# A helical minibinder against an Apea-like HEPN domain

A phenylalanine in a loop of the target, touched by two binder helices at once, distinguishes this site on an Apea-like HEPN domain-containing protein from Pseudomonadota. All structures and changes in binding described here come from computation, not experiment.

Target sequence: MIQLQDYFRSRVSQAAYDLFAVFSRFEYAMKKGGFRRGENADAAWTKFANHLPADIFPRLRATSDVAIYFDAPPDRLVADTGEGVRWSGKPTTPTTMPELLDCIKIARNNLFHGDKRHDNRRDTELMVAALFVLNHIYESIEYDPKFDAFISEMEYGL

Starting binder, 94 residues: DEILRELMEKLRDLIRTLADAEDNGEPPSAEDMKNFLFFYFMFLLMIAEYFDNGDDDDIKNSPEFQELYDLAFKYASKYFGLDDVIDFLFDFFR

Co-folded model of the target and the binder:
């Protein structure tokens, strides 16, 4: 018990766990709330983003809380020659709401890549900014009837 | 290795709590869900670390580990989307 807590103190930030939890819950609620792709029931982030109020992205683009996604967006891992992976070296600055949410997905997925021993401050900033975006979206649609099913599923089992 | 075993025992206990709530026809409490998801996240991070290092093939091939992986995924997927994360990790267990 004590050994388990000590092991994870240096490997888990609250922001990393929070982003994993919130982003995964959004995906669940999207799949149940009418924002799913095909019969495989994958979450349809582009469909979801396109139903959001049009003023959300310009507001997010203008706030310092999200600036890191526009000034220094996350890079993604790509296949290298052979069996390895390599950073692409060409991160994409988002210009639309779907692209911003894709950057957040990249940041979430990067939690599970093995090279975490450097730049913990940057990772934390990306995660905190991602949480700001997701929370802002939730607050913006919380009372919108178009999203009633999504909001209901966000609360289900909690 | 000792840490993974302790984590697996903790995750089994949390799953039992979720299963008890399901048997009673009730949603799990928010606290139980947060605890489960936290240790599930830890479990996934530890698996990813083993994948990167190539360590401990005996544990990941054990029936005990495979059963827990499947069971934890079952309960996690009831309440959370896991797109792309789980697909990334599936090759690790093949």
């Amino acid at each position: 018990m004590i050994q388990l807590q000590d092991y994870f103190r240096s490997r888990v930030s609250q922001a990393a766990y929070d982003l994993f939890a919130v982003f995964s819950r959004f995906e669940y609620a999207m799949k149940k709330g009418g924002f799913r792709r095909g019969e495989n029931a994958d979450a349809a982030w582009t469909k979801f983003a396109n139903h959001l109020p049009a003023d959300i992205f310009p507001r997010l683009r203008a706030t310092s809380d999200v600036a890191i996604y526009f000034d220094a967006p996350p890079d993604r891992l790509v296949a290298d020659t052979g069996e390895g992976v390599r950073w692409s070296g060409k991160p994409t600055t988002p210009t639309t709401m779907p692209e911003l949410l894709d950057c957040i997905k990249i940041a979430r997925n990067n939690l599970f890549h093995g090279d975490k021993r450097h730049d913990n401050r940057r990772d934390t900033e990306l995660m905190v900014a991602a949480l700001f975006v997701l929370n802002h979206i939730y607050e913006s649609i919380e009372y919108d009837p178009k999203f009633d099913a999504f909001i209901s599923e966000m609360e289900y089992g909690l | 290795d000792e840490i993974l075993r302790e984590l697996m025992e903790k995750l089994r206990d949390l799953i039992r709590t979720l299963a008890d709530a399901e048997d009673n026809g009730e949603p799990p409490s928010a606290e139980d869900m947060k605890n489960f998801l936290f240790f599930y996240f830890m479990f996934l991070l530890m698996i990813a670390e083993y994948f990167d290092n190539g360590d401990d093939d005996d544990i990941k091939n054990s029936p005990e580990f495979q059963e827990l992986y499947d069971l934890a995924f079952k309960y996690a997927s009831k309440y959370f989307g896991l797109d792309d994360v789980i697909d990334f990790l599936f090759d690790f267990f093949r």

That phenylalanine is target Phe112, which with target Phe20 forms a hydrophobic patch against the binder's second helix. Each variant mutates the incumbent, the best binder so far, and is compared with it.

## The first helix and the loop before the fourth

The first variant has lysine in place of Leu7, which rests on target Leu4 and Phe8, and aspartate in place of Phe80, which lies against target Ser24 and Arg25. The pair is predicted to be strongly deleterious. No reliable complex emerges, plausibly because charges replace hydrophobic packing, though either mutation could be responsible.

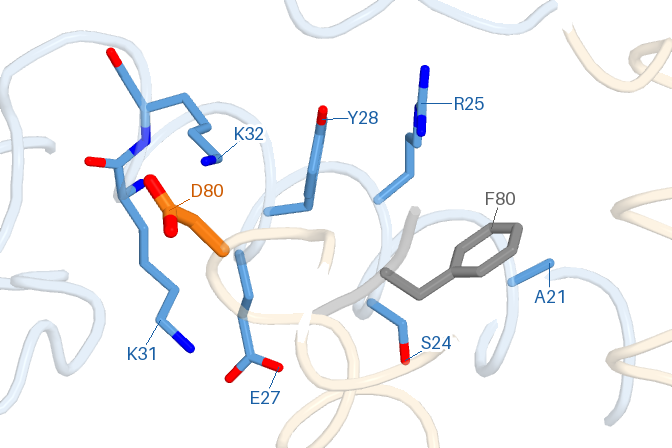
Aspartate in place of Phe80, overlaid on the earlier pose near target Ser24 and Arg25, with the old side chain gray, the new orange and target residues blue. In every panel, a dashed line is a polar contact in that particular model; the description keeps to bonds found in a majority of the models.

Isoleucine in place of the same Leu7 comes with aspartate in place of Ser62, a loop residue without lasting target contact. The result is predicted to be neutral. Ile7 touches only target Leu4, but binder Phe38 and Phe41 now reach target Phe8, perhaps compensating.

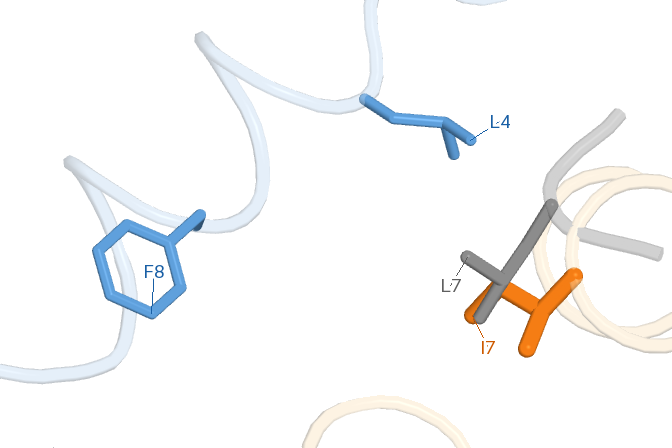
Isoleucine in place of Leu7, with target Leu4 and Phe8.

Next comes threonine in place of Gly81, whose backbone hydrogen-bonds to target Ser24, with tyrosine in place of Phe88, which meets target His113. This variant is far inferior by the score. Its pose is uncertain; a β-branched residue may strain the loop, but the mutations are not separated here.

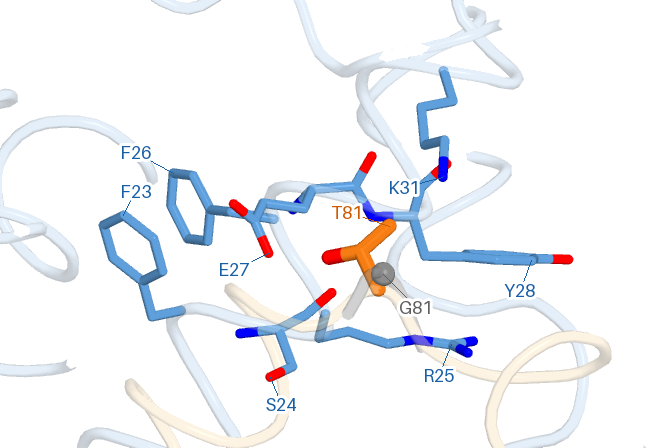
Threonine in place of Gly81, overlaid on the earlier pose near target Ser24, Glu27 and Tyr28.

## The aromatic patch and its borders

In the second helix, glutamine in place of Phe38, a neighbour of target Tyr17, accompanies phenylalanine in place of Leu44, which contacts target Phe20 and Phe112. Together they are expected to reduce affinity sharply. The binder finds no dependable placement, possibly through lost aromatic packing, crowding of the patch, or both.

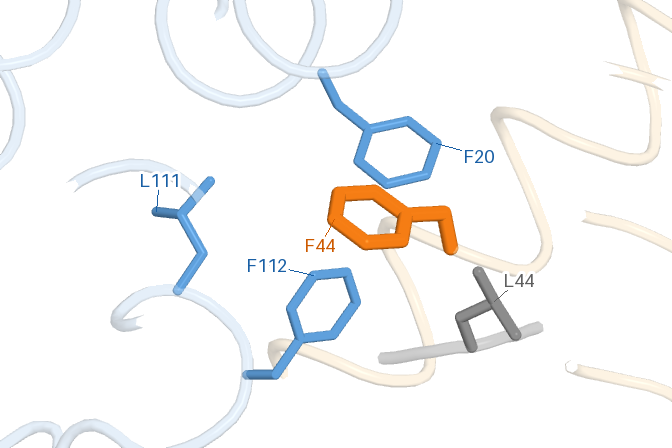
Phenylalanine in place of Leu44, with target Phe20, Leu111 and Phe112.

Asparagine in place of Gly81 alone alters the loop residue bonded to target Ser24. It is predicted to be beneficial, and the variant becomes the incumbent. The backbone-to-backbone hydrogen bond survives, while the side chain settles against target Glu27 and Tyr28. Binder Lys78 also gains a backbone hydrogen bond to that tyrosine. A modest, polar side chain apparently adds contact without disturbing the loop.

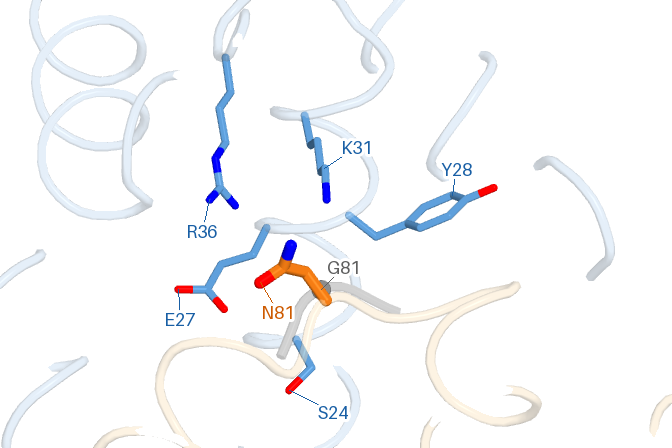
Asparagine in place of Gly81, with target Ser24, Glu27 and Tyr28.

Isoleucine in place of Phe38, now touching target Gln5 and Tyr17, is combined with methionine in place of Phe92, which covers target strand residues Leu77, Val78, Ala79 and Val85. The prediction is strongly deleterious. No credible pose remains. Both variants lacking Phe38 fare badly, suggesting its ring matters, although neither isolates it.

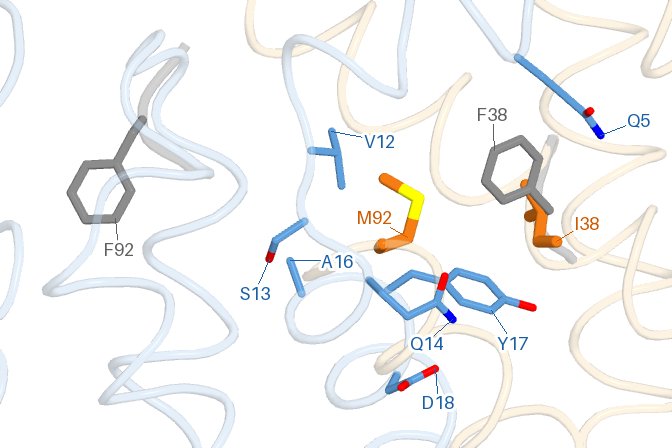
Methionine in place of Phe92 and isoleucine in place of Phe38, overlaid on the earlier pose, with target Gln5, Val12 and Tyr17.

The binder's Val85, in the fourth helix, sits against target Arg108 and Phe112. Glutamine in place of this valine is far inferior by the score. The complex cannot be modelled reliably, perhaps because a longer, polar group fits poorly beside the aromatic patch.

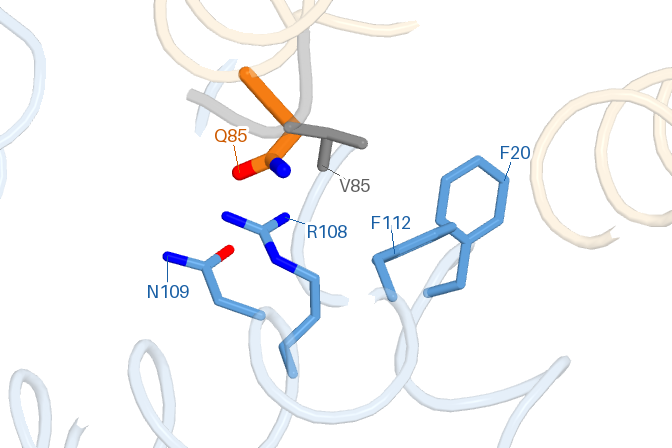
Glutamine in place of Val85, overlaid on the earlier pose near target Phe20, Arg108 and Phe112.

## The fourth helix and the flanking contacts

Alanine in place of Asp52, which now touches target His113, is paired with leucine in place of Phe92, on the target's strands. A large enhancement of affinity is expected, and both mutations join the incumbent. Ala52 nestles against target Gly114, Leu92 keeps the strand contacts except Ala79, and binder Asp84 forms a salt bridge with target Arg108. Shedding a charge beside the target loop or fitting the strands more compactly could each explain the gain.

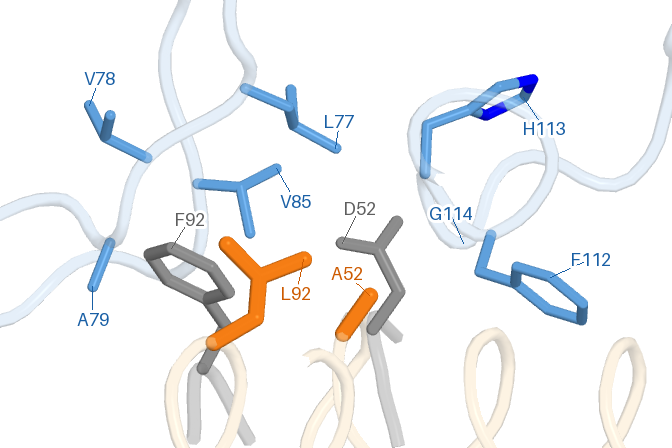
Leucine in place of Phe92 and alanine in place of Asp52, with target Leu77, Val78, Val85 and Gly114.

On this background, glutamine in place of Val85 again alters the contact with target Arg108 and Phe112. It is predicted to be deleterious. This time a pose holds: Gln85 reaches target Phe20 and hydrogen-bonds to target Ser24 and Arg108, while binder Asp84 loses its salt bridge. The new bonds probably do not repay the cost of burying an amide.

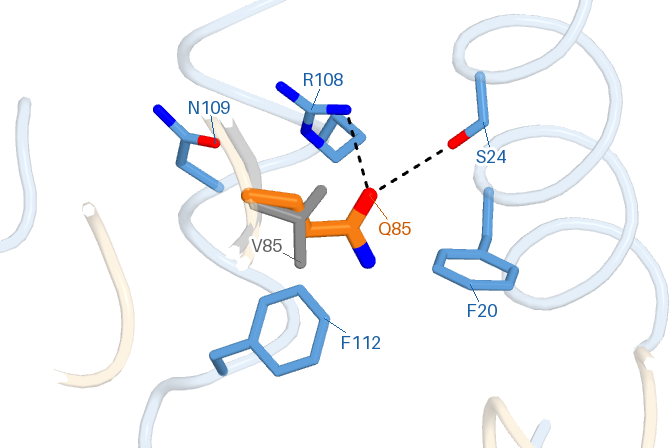
Glutamine in place of Val85, with target Phe20, Ser24, Arg108 and Phe112.

Another variant carries serine in place of Lys34, which only grazes target Tyr17, and leucine in place of Phe93, which leans on target Val85. By the score it is far inferior. Ser34 makes a backbone hydrogen bond to the tyrosine, but Leu93 has no persistent target contact. The shorter reach at position 93 may be costly, though this small change in contacts hardly explains so large a fall.

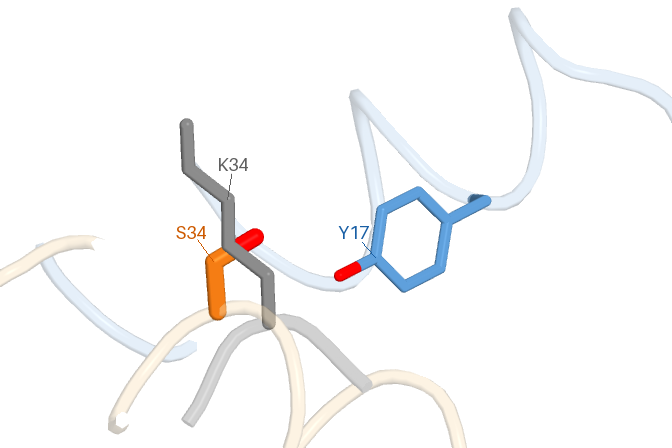
Serine in place of Lys34, with target Tyr17.

Phenylalanine in place of binder Val85, beside target Arg108 and Phe112, comes with glutamate in place of Leu92, on target Leu77, Val78 and Val85. Predicted affinity is greatly reduced. Phe85 adds target Phe20, but binder Phe41 loses target Ala16 and Leu111, and Glu92 scarcely meets the strands. The ring may crowd the core, and a carboxylate is a poor match for hydrophobic strand residues.

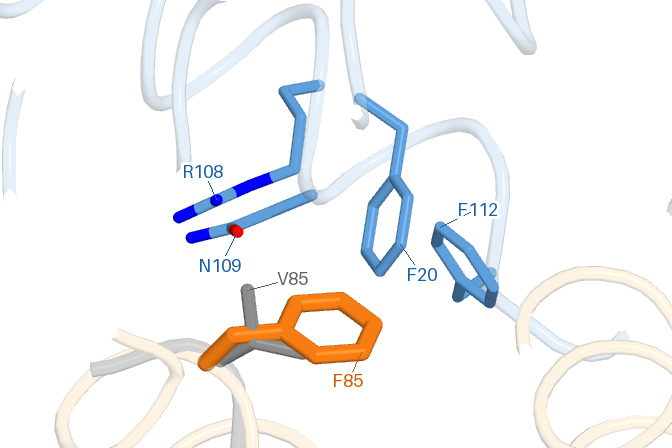
Phenylalanine in place of Val85, with target Phe20, Arg108 and Phe112.

Tyrosine in place of Phe88, now between target Leu77 and Asn109, is tested alone and is predicted to be neutral. Tyr88 retains only the asparagine contact. This tolerance suggests that Thr81 caused the earlier loss when the two were paired, although the background has since changed.

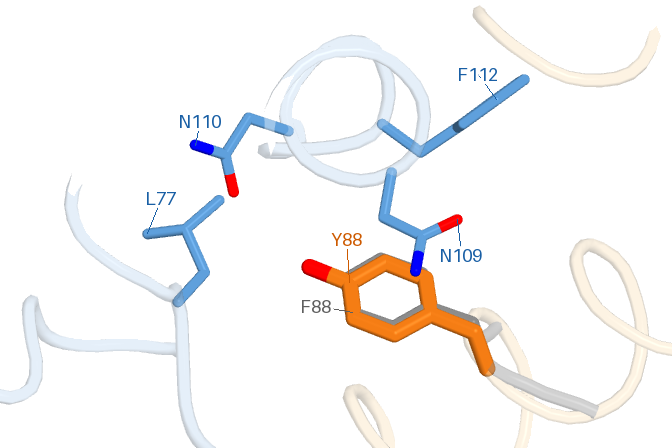
Tyrosine in place of Phe88, with target Leu77 and Asn109.

Phenylalanine in place of Leu89, which contacts target Phe112, is joined by alanine in place of Asp91, which brushes target Ala79. The combination is predicted to be severely deleterious. No convincing complex results; excess bulk against target Phe112 is one possible cause, but the alanine cannot be excluded.

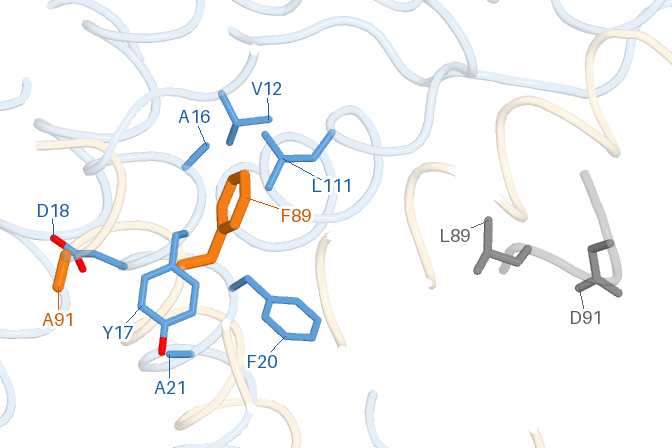
Phenylalanine in place of Leu89 and alanine in place of Asp91, overlaid on the earlier pose, with target Tyr17, Phe20 and Leu111.

## The surface around target Phe20 and Arg25

Aspartate in place of Ser62, still away from the target, returns with alanine in place of Leu82, a loop residue resting on target Phe20. Affinity is expected to fall steeply. The pose becomes unreliable. Since Asp62 appeared earlier in a neutral variant, losing the leucine's hydrophobic bulk is the likelier cause.

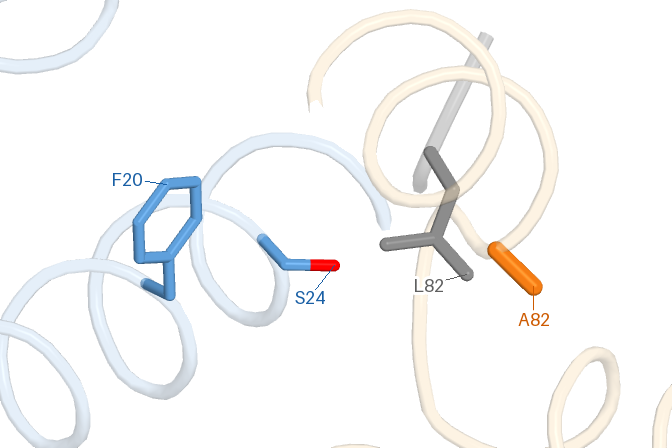
Alanine in place of Leu82, with target Phe20 and Ser24.

Phenylalanine in place of Asn81, which meets target Ser24, Glu27 and Tyr28, accompanies methionine in place of Leu82, on target Phe20. The score marks this variant as far inferior. Both keep their contacts, and Phe81 extends to target Lys31 and Ala41, but the salt bridge from binder Asp84 disappears. A large ring may suit this partly charged surface poorly, although the methionine could contribute.

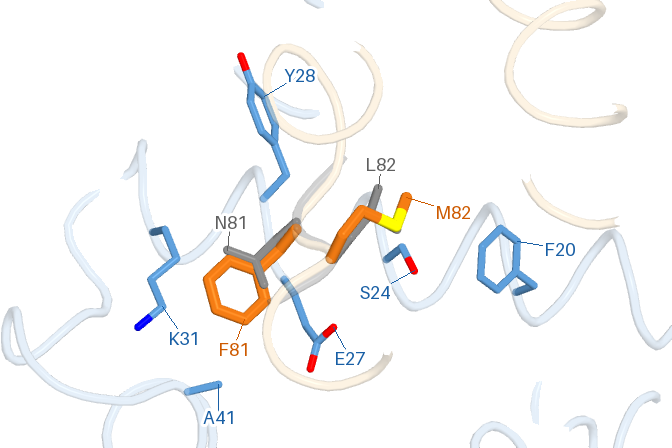
Phenylalanine in place of Asn81 and methionine in place of Leu82, with target Phe20, Glu27, Tyr28 and Lys31.

Glutamate in place of Leu44 changes the residue lying against target Phe20 and Phe112. It is predicted to be strongly deleterious. No trustworthy pose is found, probably because the mutation buries a charge against two aromatic rings.

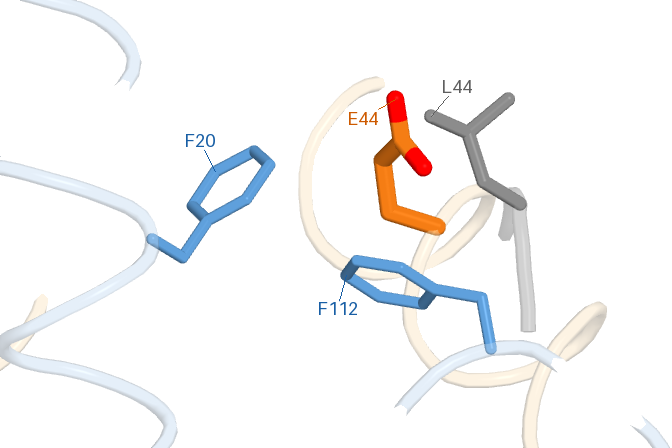
Glutamate in place of Leu44, with target Phe20 and Phe112.

Valine in place of Tyr79, whose backbone hydrogen-bonds to target Arg25 from the third helix, comes with isoleucine in place of Leu89, against target Phe112. The pair is expected to enhance affinity and is carried forward. Val79 keeps the bond and adds target Leu158, while Ile89 preserves its contact. Binder Phe80 gains target Phe20 as binder Leu37 loses target Tyr17, Phe20 and Ala21. Repacking around the patch may explain the improvement, but neither mutation can be credited alone.

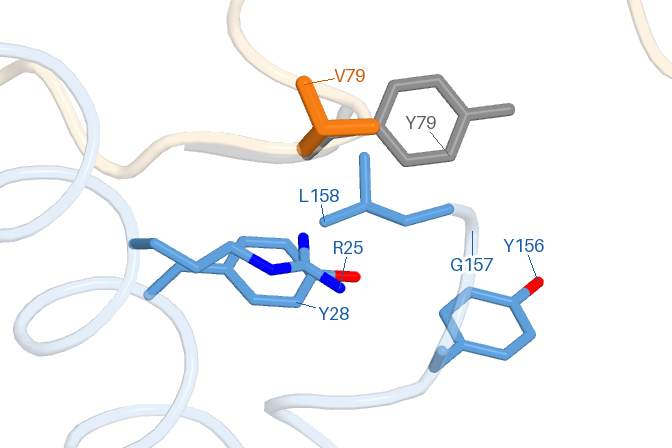
Valine in place of Tyr79, with target Arg25, Tyr28 and Leu158.

## What the target asks of a binder

The best design overall carries Ala52, Val79, Asn81, Ile89 and Leu92. It is far superior to the start by the score, and its interface is modelled with confidence.

Final binder: DEILRELMEKLRDLIRTLADAEDNGEPPSAEDMKNFLFFYFMFLLMIAEYFANGDDDDIKNSPEFQELYDLAFKYASKVFNLDDVIDFIFDLFR

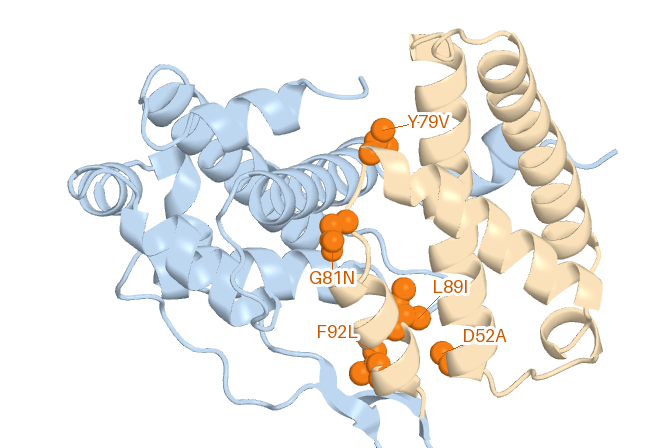
The final complex, with the target pale blue, the binder pale orange and side chains that differ from the start as orange spheres.

The predictions favor a close-fitting hydrophobic cover for target Phe20 and Phe112. Binder Phe41 supplies the broadest contact, supported by Phe80, leucines at 44 and 82, valine at 85 and isoleucine or leucine at 89. Around this core, they favor keeping binder Phe38 against target Tyr17 and a hydrophobic residue at position 7 against target Leu4. Binder Leu92 and Phe93 suit the target's strands, and alanine at 52 fits beside target Gly114, though these preferences rest on paired mutations.

The binder's backbone at positions 78, 79 and 81 should keep its hydrogen bonds to target Tyr28, Arg25 and Ser24, respectively, with asparagine the preferred side chain at 81. The predictions argue against charge at 44 and glutamine at 85, and more tentatively against charge at 80 or 92, truncation at 82, threonine at 81, and phenylalanine at 44, 81, 85 or 89. On this surface, additional contacts alone do not ensure higher predicted affinity.